The target is a DUF4265 domain-containing protein from Herbidospora, or possibly one domain of it: MRKASARTYTWLYRDSTDDAGDTWLEVAFVRGLSADEALARLTPEKELYATPAEGGTVVFFGGLSKHPRDLTPLLSAGTAAALVEVTVDDDRFAYYEDGRLITAFNLFTYDTREGLDPDRFRAEVEDLRLHVTGDSVDFPADHAARALALADRATGVRLPRDRNA

The starting design is a 71-residue minibinder: MNKTNAIHQMYLKLYKKGLINQKKMEEKRELIREFRLEIMGLDKKLREEGKDEIPEEIFDKKLEEFIKKFQ

The two are predicted to dock like this:
């Protein structure tokens, strides 16, 4: 099995980014659930999309729906889930196990990391060049794709590109 | 500087001043949104003029105003 890299989710990053370079992406990678199981944990009154993936499901959040940070812990019950948010408000990675926040950090500075085990993925964060600190002089323009790769590695969930659309 | 580096510099400034953690960032989310929208708007205006960089003097002034509000 190949580890996810910055290239693995370039298609999703591009699909979520407009011509001005502004990205809007709010997704949860959920280990071990079907799309139906994931949606059943969430209230049906909101438009949410769940896509089957290898090893689990990926849930896409709408902009006016419930806060993804309230919903992703519910998705992680009995399993694990990773949340990637790249919006005008925030750029954030978070990982939950059984409803507990294990680690979360702002993609523009890893120094913000918090949770029960903030360095759980330190090696992966470094490998994906998401280890942005106060001394960093370079910042990757494709940080959203790298965060999606981190979610993939953290959960073992792989979302294939939809080639039949 | 481009808008991505501008946003990066905002977060670094907050961190260096001891003003950032997950709880504080959530509490001040609207202020962060306002600043980021201002930077995006400035970038868009400059691109309409055929420019793709924000002058450092303009950014520094906007950042200092933001930091005062954030504190």
């Amino acid at each position: 099995m190949r580890k996810a890299s910055a290239r693995t989710y370039t298609w999703l990053y591009r699909d979520s980014t407009d011509d001005a370079g502004d990205t809007w992406l709010e997704v949860a990678f959920v280990r071990g659930l079907s799309a139906d199981e994931a949606l059943a944990r969430l209230t049906p009154e909101k438009e949410l999309y769940a896509t089957p993936a290898e090893g689990g499901t990926v849930v896409f959040f709408g902009g006016l729906s419930k806060h993804p940070r309230d919903l992703t812990p519910l998705l992680s019950a009995g399993t694990a889930a990773a949340l990637v948010e790249v919006t005008v408000d925030d750029d954030r990675f978070a990982y939950y196990e059984d409803g507990r926040l294990i680690t979360a950090f702002n993609l523009f500075t890893y120094d913000t990391r918090e949770g029960l085990d903030p360095d759980r993925f330190r090696a992966e964060v470094e490998d994906l060049r998401l280890h942005v600190t106060g001394d960093s002089v370079d910042f990757p323009a494709d940080h959203a794709a790298r965060a999606l790769a981190l979610a993939d590695r953290a959960t073992g969930v792989r979302l294939p590109r939809d080639r039949n659309a | 500087m481009n808008k991505t580096n501008a946003i990066h510099q905002m977060y670094l400034k907050l961190y260096k001043k001891g003003l950032i953690n997950q709880k504080k960032m959530e509490e001040k989310r609207e202020l962060i949104r306002e600043f980021r929208l201002e930077i995006m708007g400035l970038d868009k205006k400059l691109r309409e003029e055929g420019k793709d960089e924000i002058p450092e003097e303009i950014f520094d002034k906007k950042l200092e105003e933001f930091i005062k509000k954030f504190q």

All structures here, and all judgments of whether a mutation helps binding, are computed rather than measured.

The site consists largely of target loops. It combines acidic residues (D22, D89, D91) with hydrophobic ones (V88, F108, V132, F139). Binder helix 1 lays I7, H8 and Y11 against target F108, while helix 2 directs R29 and R33 toward target D89, and R36 toward target D91. Every mutation is in the binder, and each trial starts from the best design so far.

Trial 1. With K16R, M25L and E26P, predicted affinity decreases. Binder K16 originally grazes target G134, M25 rests on target N106, and E26 forms a salt bridge with target R69. Proline removes that charge and tends to break helices, a plausible cause, although the variant cannot be placed reliably on the target.

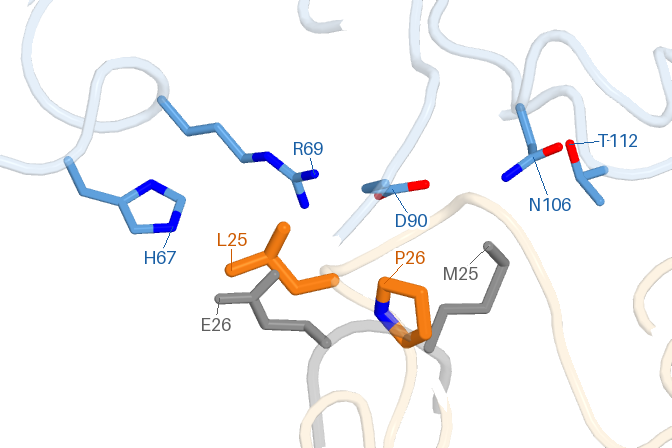
M25L and E26P are overlaid on the earlier pose near target R69 and N106, with old side chains gray, new ones orange and target residues blue. Only one of the repeated predictions is pictured each time, with dashes for its possible hydrogen bonds; the text counts only contacts that most of the models share.

Trial 2. Once L12H and R36L are introduced, the design becomes a weaker predicted binder. Binder L12 lies against target G134, while R36 pairs with target D91 and hydrogen-bonds to the backbone of target T87 and V88. The new geometry is uncertain, but a leucine side chain can supply none of these polar interactions.

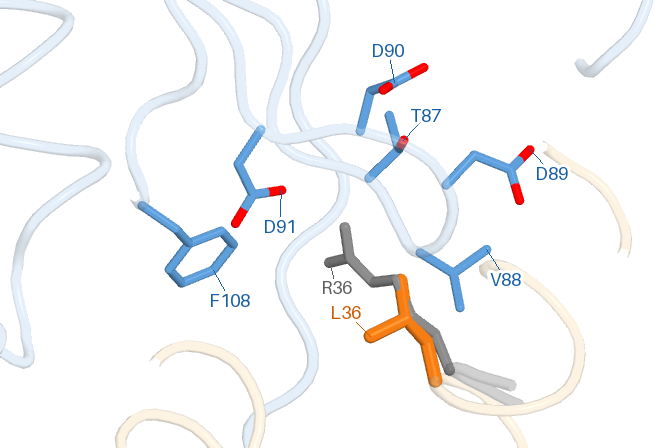
R36L is shown with target T87, V88 and D91.

Trial 3. The variant with Q22R and R29K is modelled to bind less strongly than the best design so far. Binder Q22 hydrogen-bonds to target R92, so an arginine there may be repelled. Lysine keeps the charge that binder R29 offers target D89, but with shorter reach. No dependable pose is available to separate these explanations.

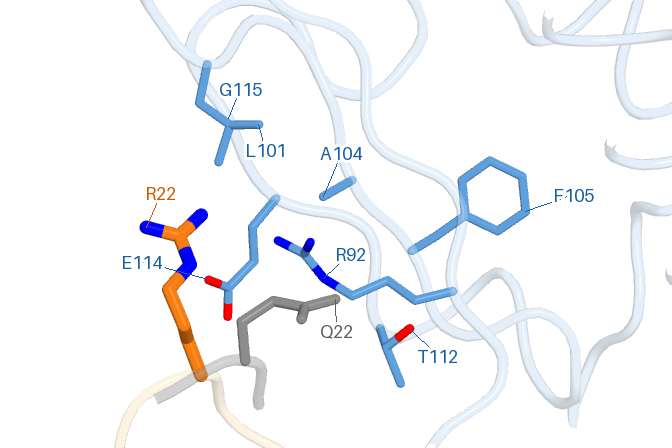
Q22R is superimposed on the earlier pose beside target R92 and E114.

Trial 4. The variant with N5Y, K16R and R33Q performs worse in the prediction. Binder N5 and K16 only brush the target, whereas R33 forms a salt bridge with target D89. Neutralizing that arginine may be the cost, though the new contacts are unresolved.

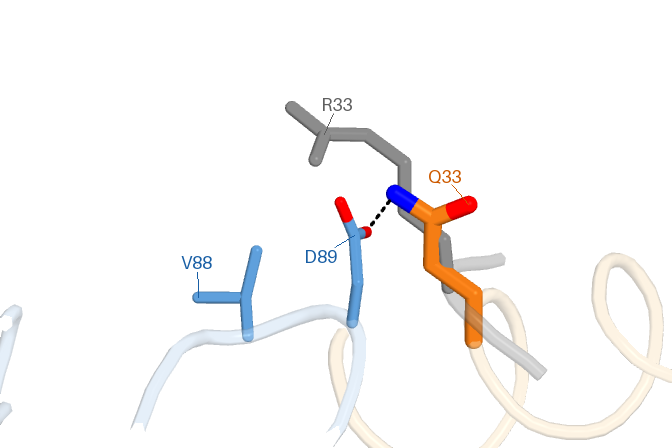
R33Q appears next to target V88 and D89.

Trial 5. Combining I7L, E26M and R36M is likely a setback. The methionines cannot reproduce the salt bridges to target R69 and D91, and leucine changes the shape presented to target F108. With no trustworthy placement, lost charge pairing is only a reasonable guess.

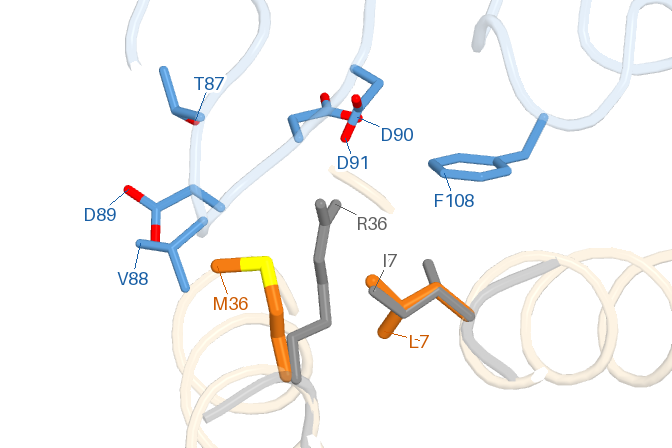
R36M and I7L are laid onto the earlier pose near target D91 and F108.

Trial 6. With Y15E and R33F, predicted affinity roughly stays put, and the starting design is retained. Binder Y15 originally rests on target D111, and R33 pairs with target D89. Putting an acid near an acid and removing a salt bridge both look costly, and the uncertain model does not explain the tolerance.

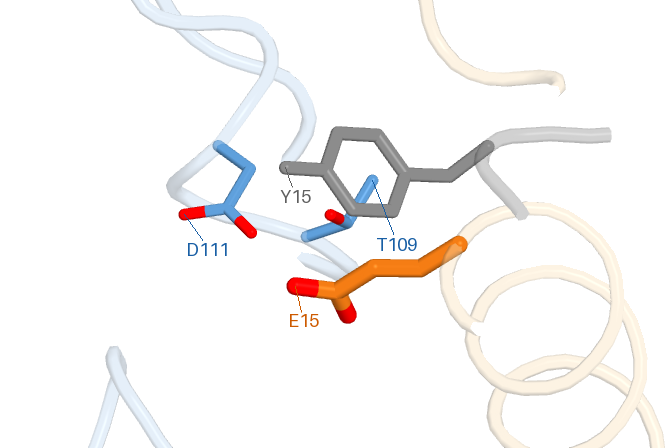
Y15E is shown with target T109 and D111.

Trial 7. Once Q22F, E26D and R29E are introduced, modelled binding weakens. Phenylalanine cannot keep the hydrogen bond to target R92, aspartate shortens the reach toward target R69, and glutamate reverses the charge facing target D89. Any of these could contribute, and the variant's position remains unclear.

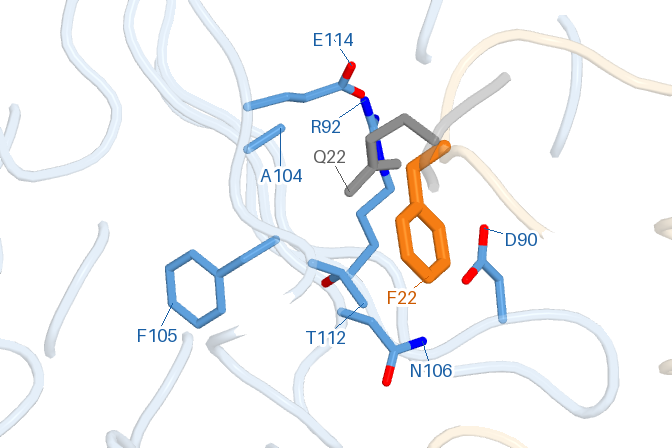
Q22F is drawn among target R92, F105 and E114.

Trial 8. The variant with L12F, Y15D and R29E is predicted to bind about as strongly as the best design so far, and is not kept. Binder F12 covers target G134 as leucine does. Binder D15 gains a hydrogen bond to target T109 but sits near the like charge of target D111, and binder E29 has no lasting contact to replace the salt bridge to target D89.

Elsewhere, hydrogen bonds form to target N106 and the backbone of target D89, while binder M40 leaves target D22 and binder E26 approaches the acidic target E114. Gains and losses may cancel. Evidently R29E can be tolerated, so it need not be the culprit in trial 7.

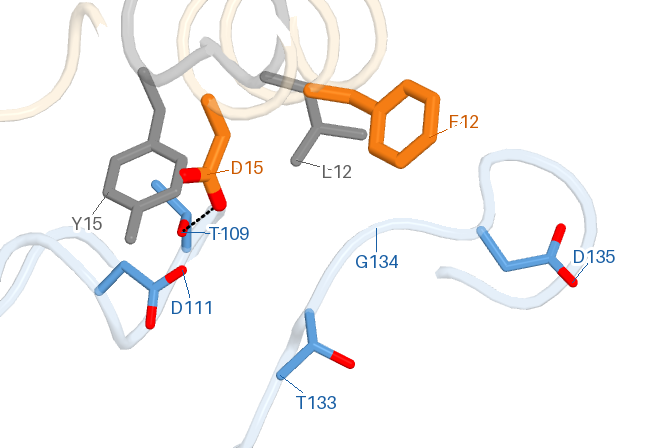
Y15D and L12F appear with target T109, D111 and G134.

Trial 9. The variant with Y11V and M40A performs on par with the best design so far in the calculation, so nothing is carried forward. Binder Y11 lies on target N106 and F108, and M40 on target D22. Both side chains shrink, and without a credible pose the lack of a penalty is unexplained.

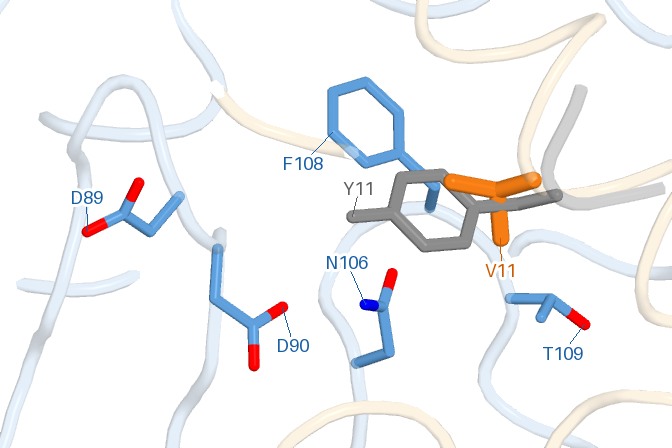
Y11V is shown beside target N106 and F108.

Trial 10. The set I20L, Q22K and R33E is a predicted setback. Binder I20 touches target T112, and leucine is a mild substitute. The charges are more suspect: the old geometry would put lysine near target R92 and glutamate near target D89, though the new geometry is undetermined.

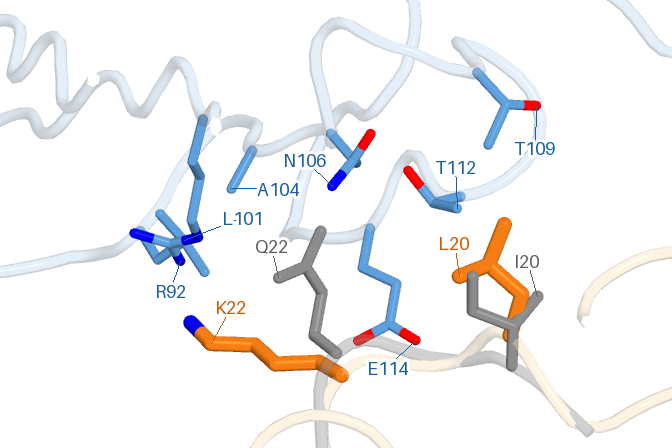
Q22K and I20L are overlaid on the earlier pose near target R92, T112 and E114.

Trial 11. With Q22R and R36Q, affinity is expected to fall. Arginine again brings positive charge to the position facing target R92. Glutamine at binder position 36 can donate hydrogen bonds but cannot form a salt bridge with target D91. Either could matter, but the model is too uncertain to say.

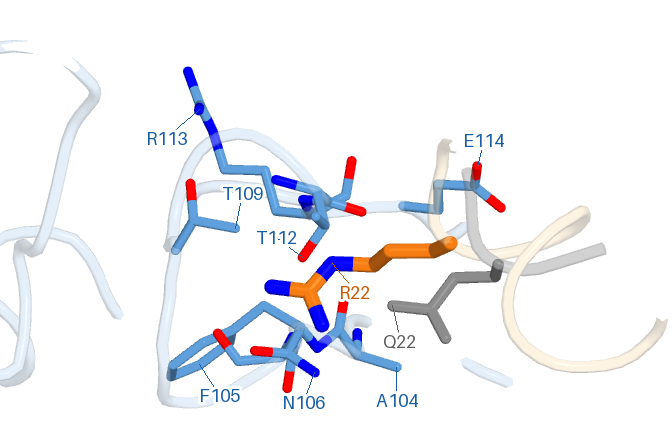
Q22R is placed on the earlier pose with target F105, T112 and E114.

Trial 12. Once T4S, I7K and L37H are introduced, the design is predicted to bind more weakly. The original residues lean on target F139, F108 and V88, respectively. Each replacement is more polar, which probably suits these hydrophobic partners poorly, although no clear pose emerges.

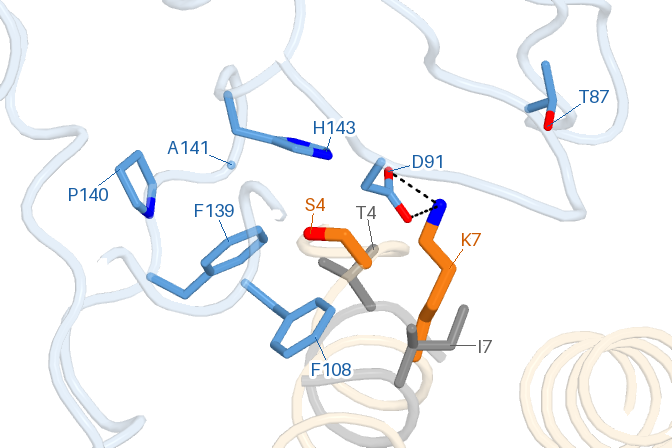
I7K and T4S are drawn with target F108 and F139.

Trial 13. The variant with L12Q and M25I is modelled to bind more strongly than the best design so far. Where leucine simply rests on target G134, binder Q12 hydrogen-bonds to the backbone of target T133, G134 and S136. Binder I25 keeps methionine's contact with target N106 and adds target T112. Either gain might outweigh a new approach of binder E26 to the like-charged target D90. Both mutations are carried forward.

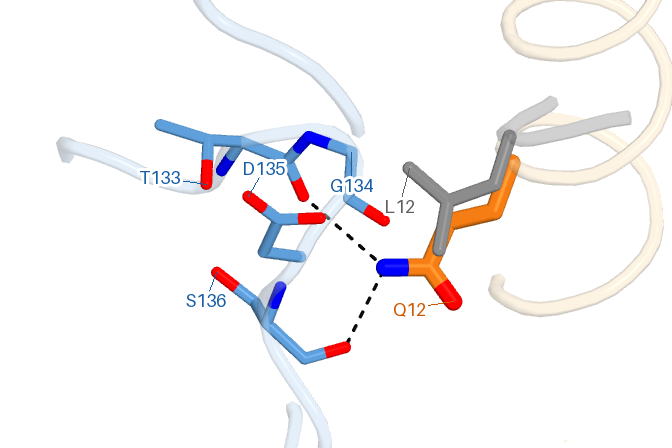
L12Q is shown with target T133, G134 and S136.

Trial 14. The variant with K3I, Y11L and R36K performs far worse in the prediction than the updated design. Isoleucine cannot reproduce binder K3's salt bridge to target D22 or its hydrogen bond to the backbone of target A20. Leucine removes the ring lying on target F108, and lysine offers fewer hydrogen-bonding directions than arginine near target T87, V88 and D91. These losses may add up, but the new contacts cannot be established.

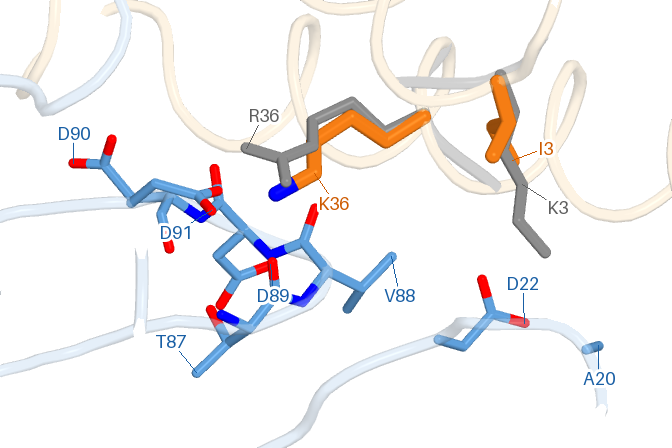
R36K and K3I are superimposed on the earlier pose near target A20, D22 and D91.

Trial 15. Together, N5V, Q22H and L37E are likely a large setback. Binder N5 hardly reaches target F139, Q22 lies against target E114, and L37 covers target V88. The variant has no reliable placement, but glutamate seems a poor match for a valine in an acidic loop.

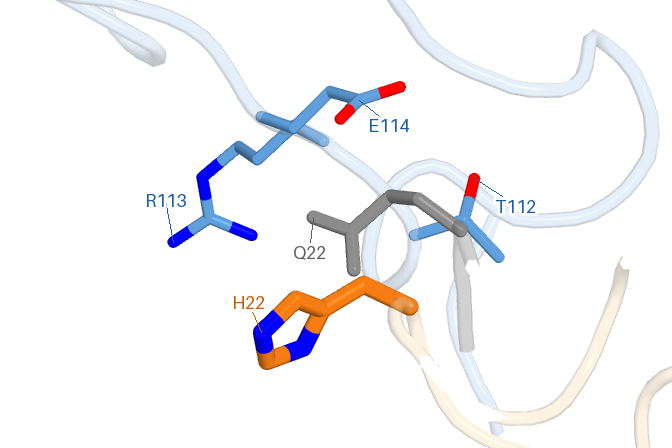
Q22H appears with target T112, R113 and E114.

Trial 16. With I25N and L37R, predicted affinity drops sharply. Binder I25 fits against target N106 and T112, and L37 against target V88. Polar replacements probably sacrifice this packing, although the resulting arrangement is unknown.

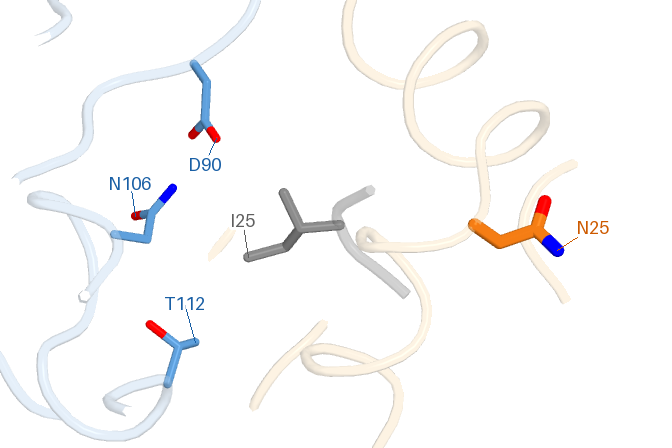
I25N is laid onto the earlier pose beside target N106 and T112.

Trial 17. Once Q9N, Q12L and N21D are introduced, the design becomes a far tighter predicted binder, and all three are kept. Binder positions 9 and 21 make no persistent target contact before or after. Restoring binder L12 gives up glutamine's backbone hydrogen bonds and leaves only a glancing touch on target G134.

The gains appear elsewhere: binder N5 hydrogen-bonds to the backbone of target F139, and binder Q22 to target R92 and T112. Binder D21, just before helix 2, might stabilize the start of that helix, as aspartate often does. The mutated residues' own contacts do not explain the result, which also cautions against crediting Q12 for trial 13.

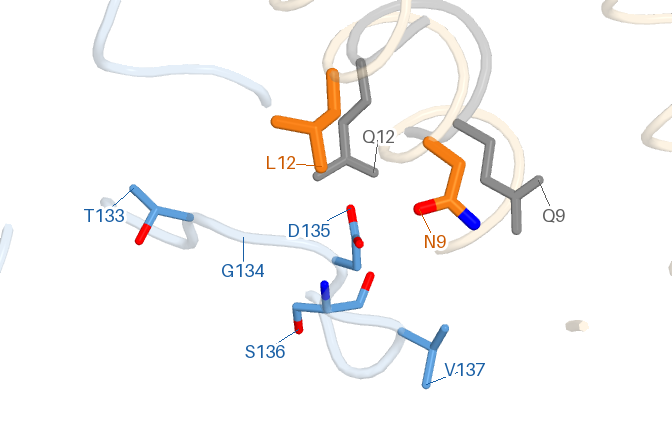
Q12L and Q9N are shown with target T133, G134 and S136.

Trial 18. The variant with H8K and R36Q is predicted to bind far less strongly than the best design so far. Binder H8 nestles among target F108, V132 and F139, an unpromising place for lysine's charge. Glutamine again removes the charge paired with target D91. Both are plausible causes, with no secure pose to distinguish them.

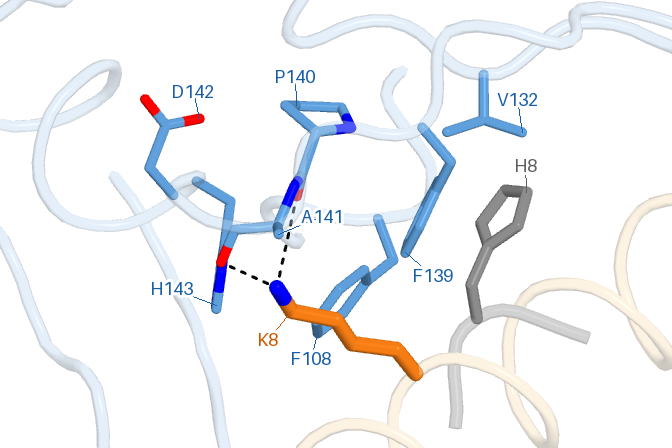
H8K is drawn among target F108, V132 and F139.

The best design overall comes from trial 17: MNKTNAIHNMYLKLYKKGLIDQKKIEEKRELIREFRLEIMGLDKKLREEGKDEIPEEIFDKKLEEFIKKFQ

It differs from the start by Q9N, N21D and M25I, and is predicted to bind far better, with a confidently modelled interface.

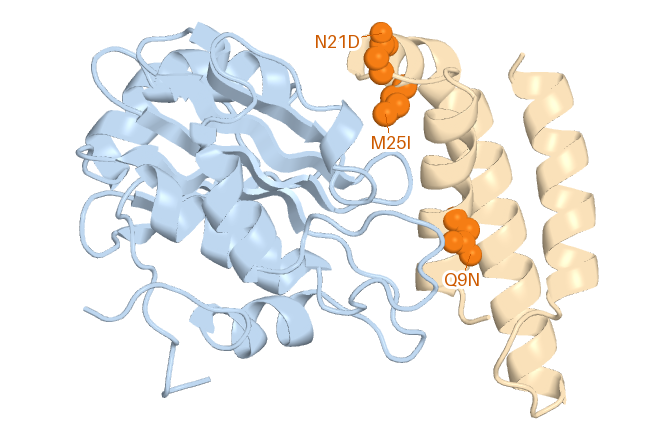
The final complex is shown with the target pale blue, the binder pale orange and the side chains changed by Q9N, N21D and M25I as orange spheres.

What does this target want? Every trial changes several residues, so preferences at single positions remain inferences. On binder helix 1, the predictions favor hydrophobic or ring-bearing side chains, I7 and H8, against the target's F108 patch, along with a positive K3 beside target D22. On helix 2, they favor an arginine at 36 to engage target D91 and the nearby backbone, a neutral amide at 22 facing target R92, and glutamate at 26 facing target R69. They also favor aliphatic residues at binder positions 25 and 37, over target N106 and V88. Binder N9, L12 and D21 are favored as a set, despite little direct contact.

Binder positions 11, 15, 29, 33 and 40 tolerate change in some combinations. The predictions argue against charges on the hydrophobic contacts, proline within helix 2, and replacing binder Q22, E26, L37 or R36, since every variant that alters one of those four fares worse.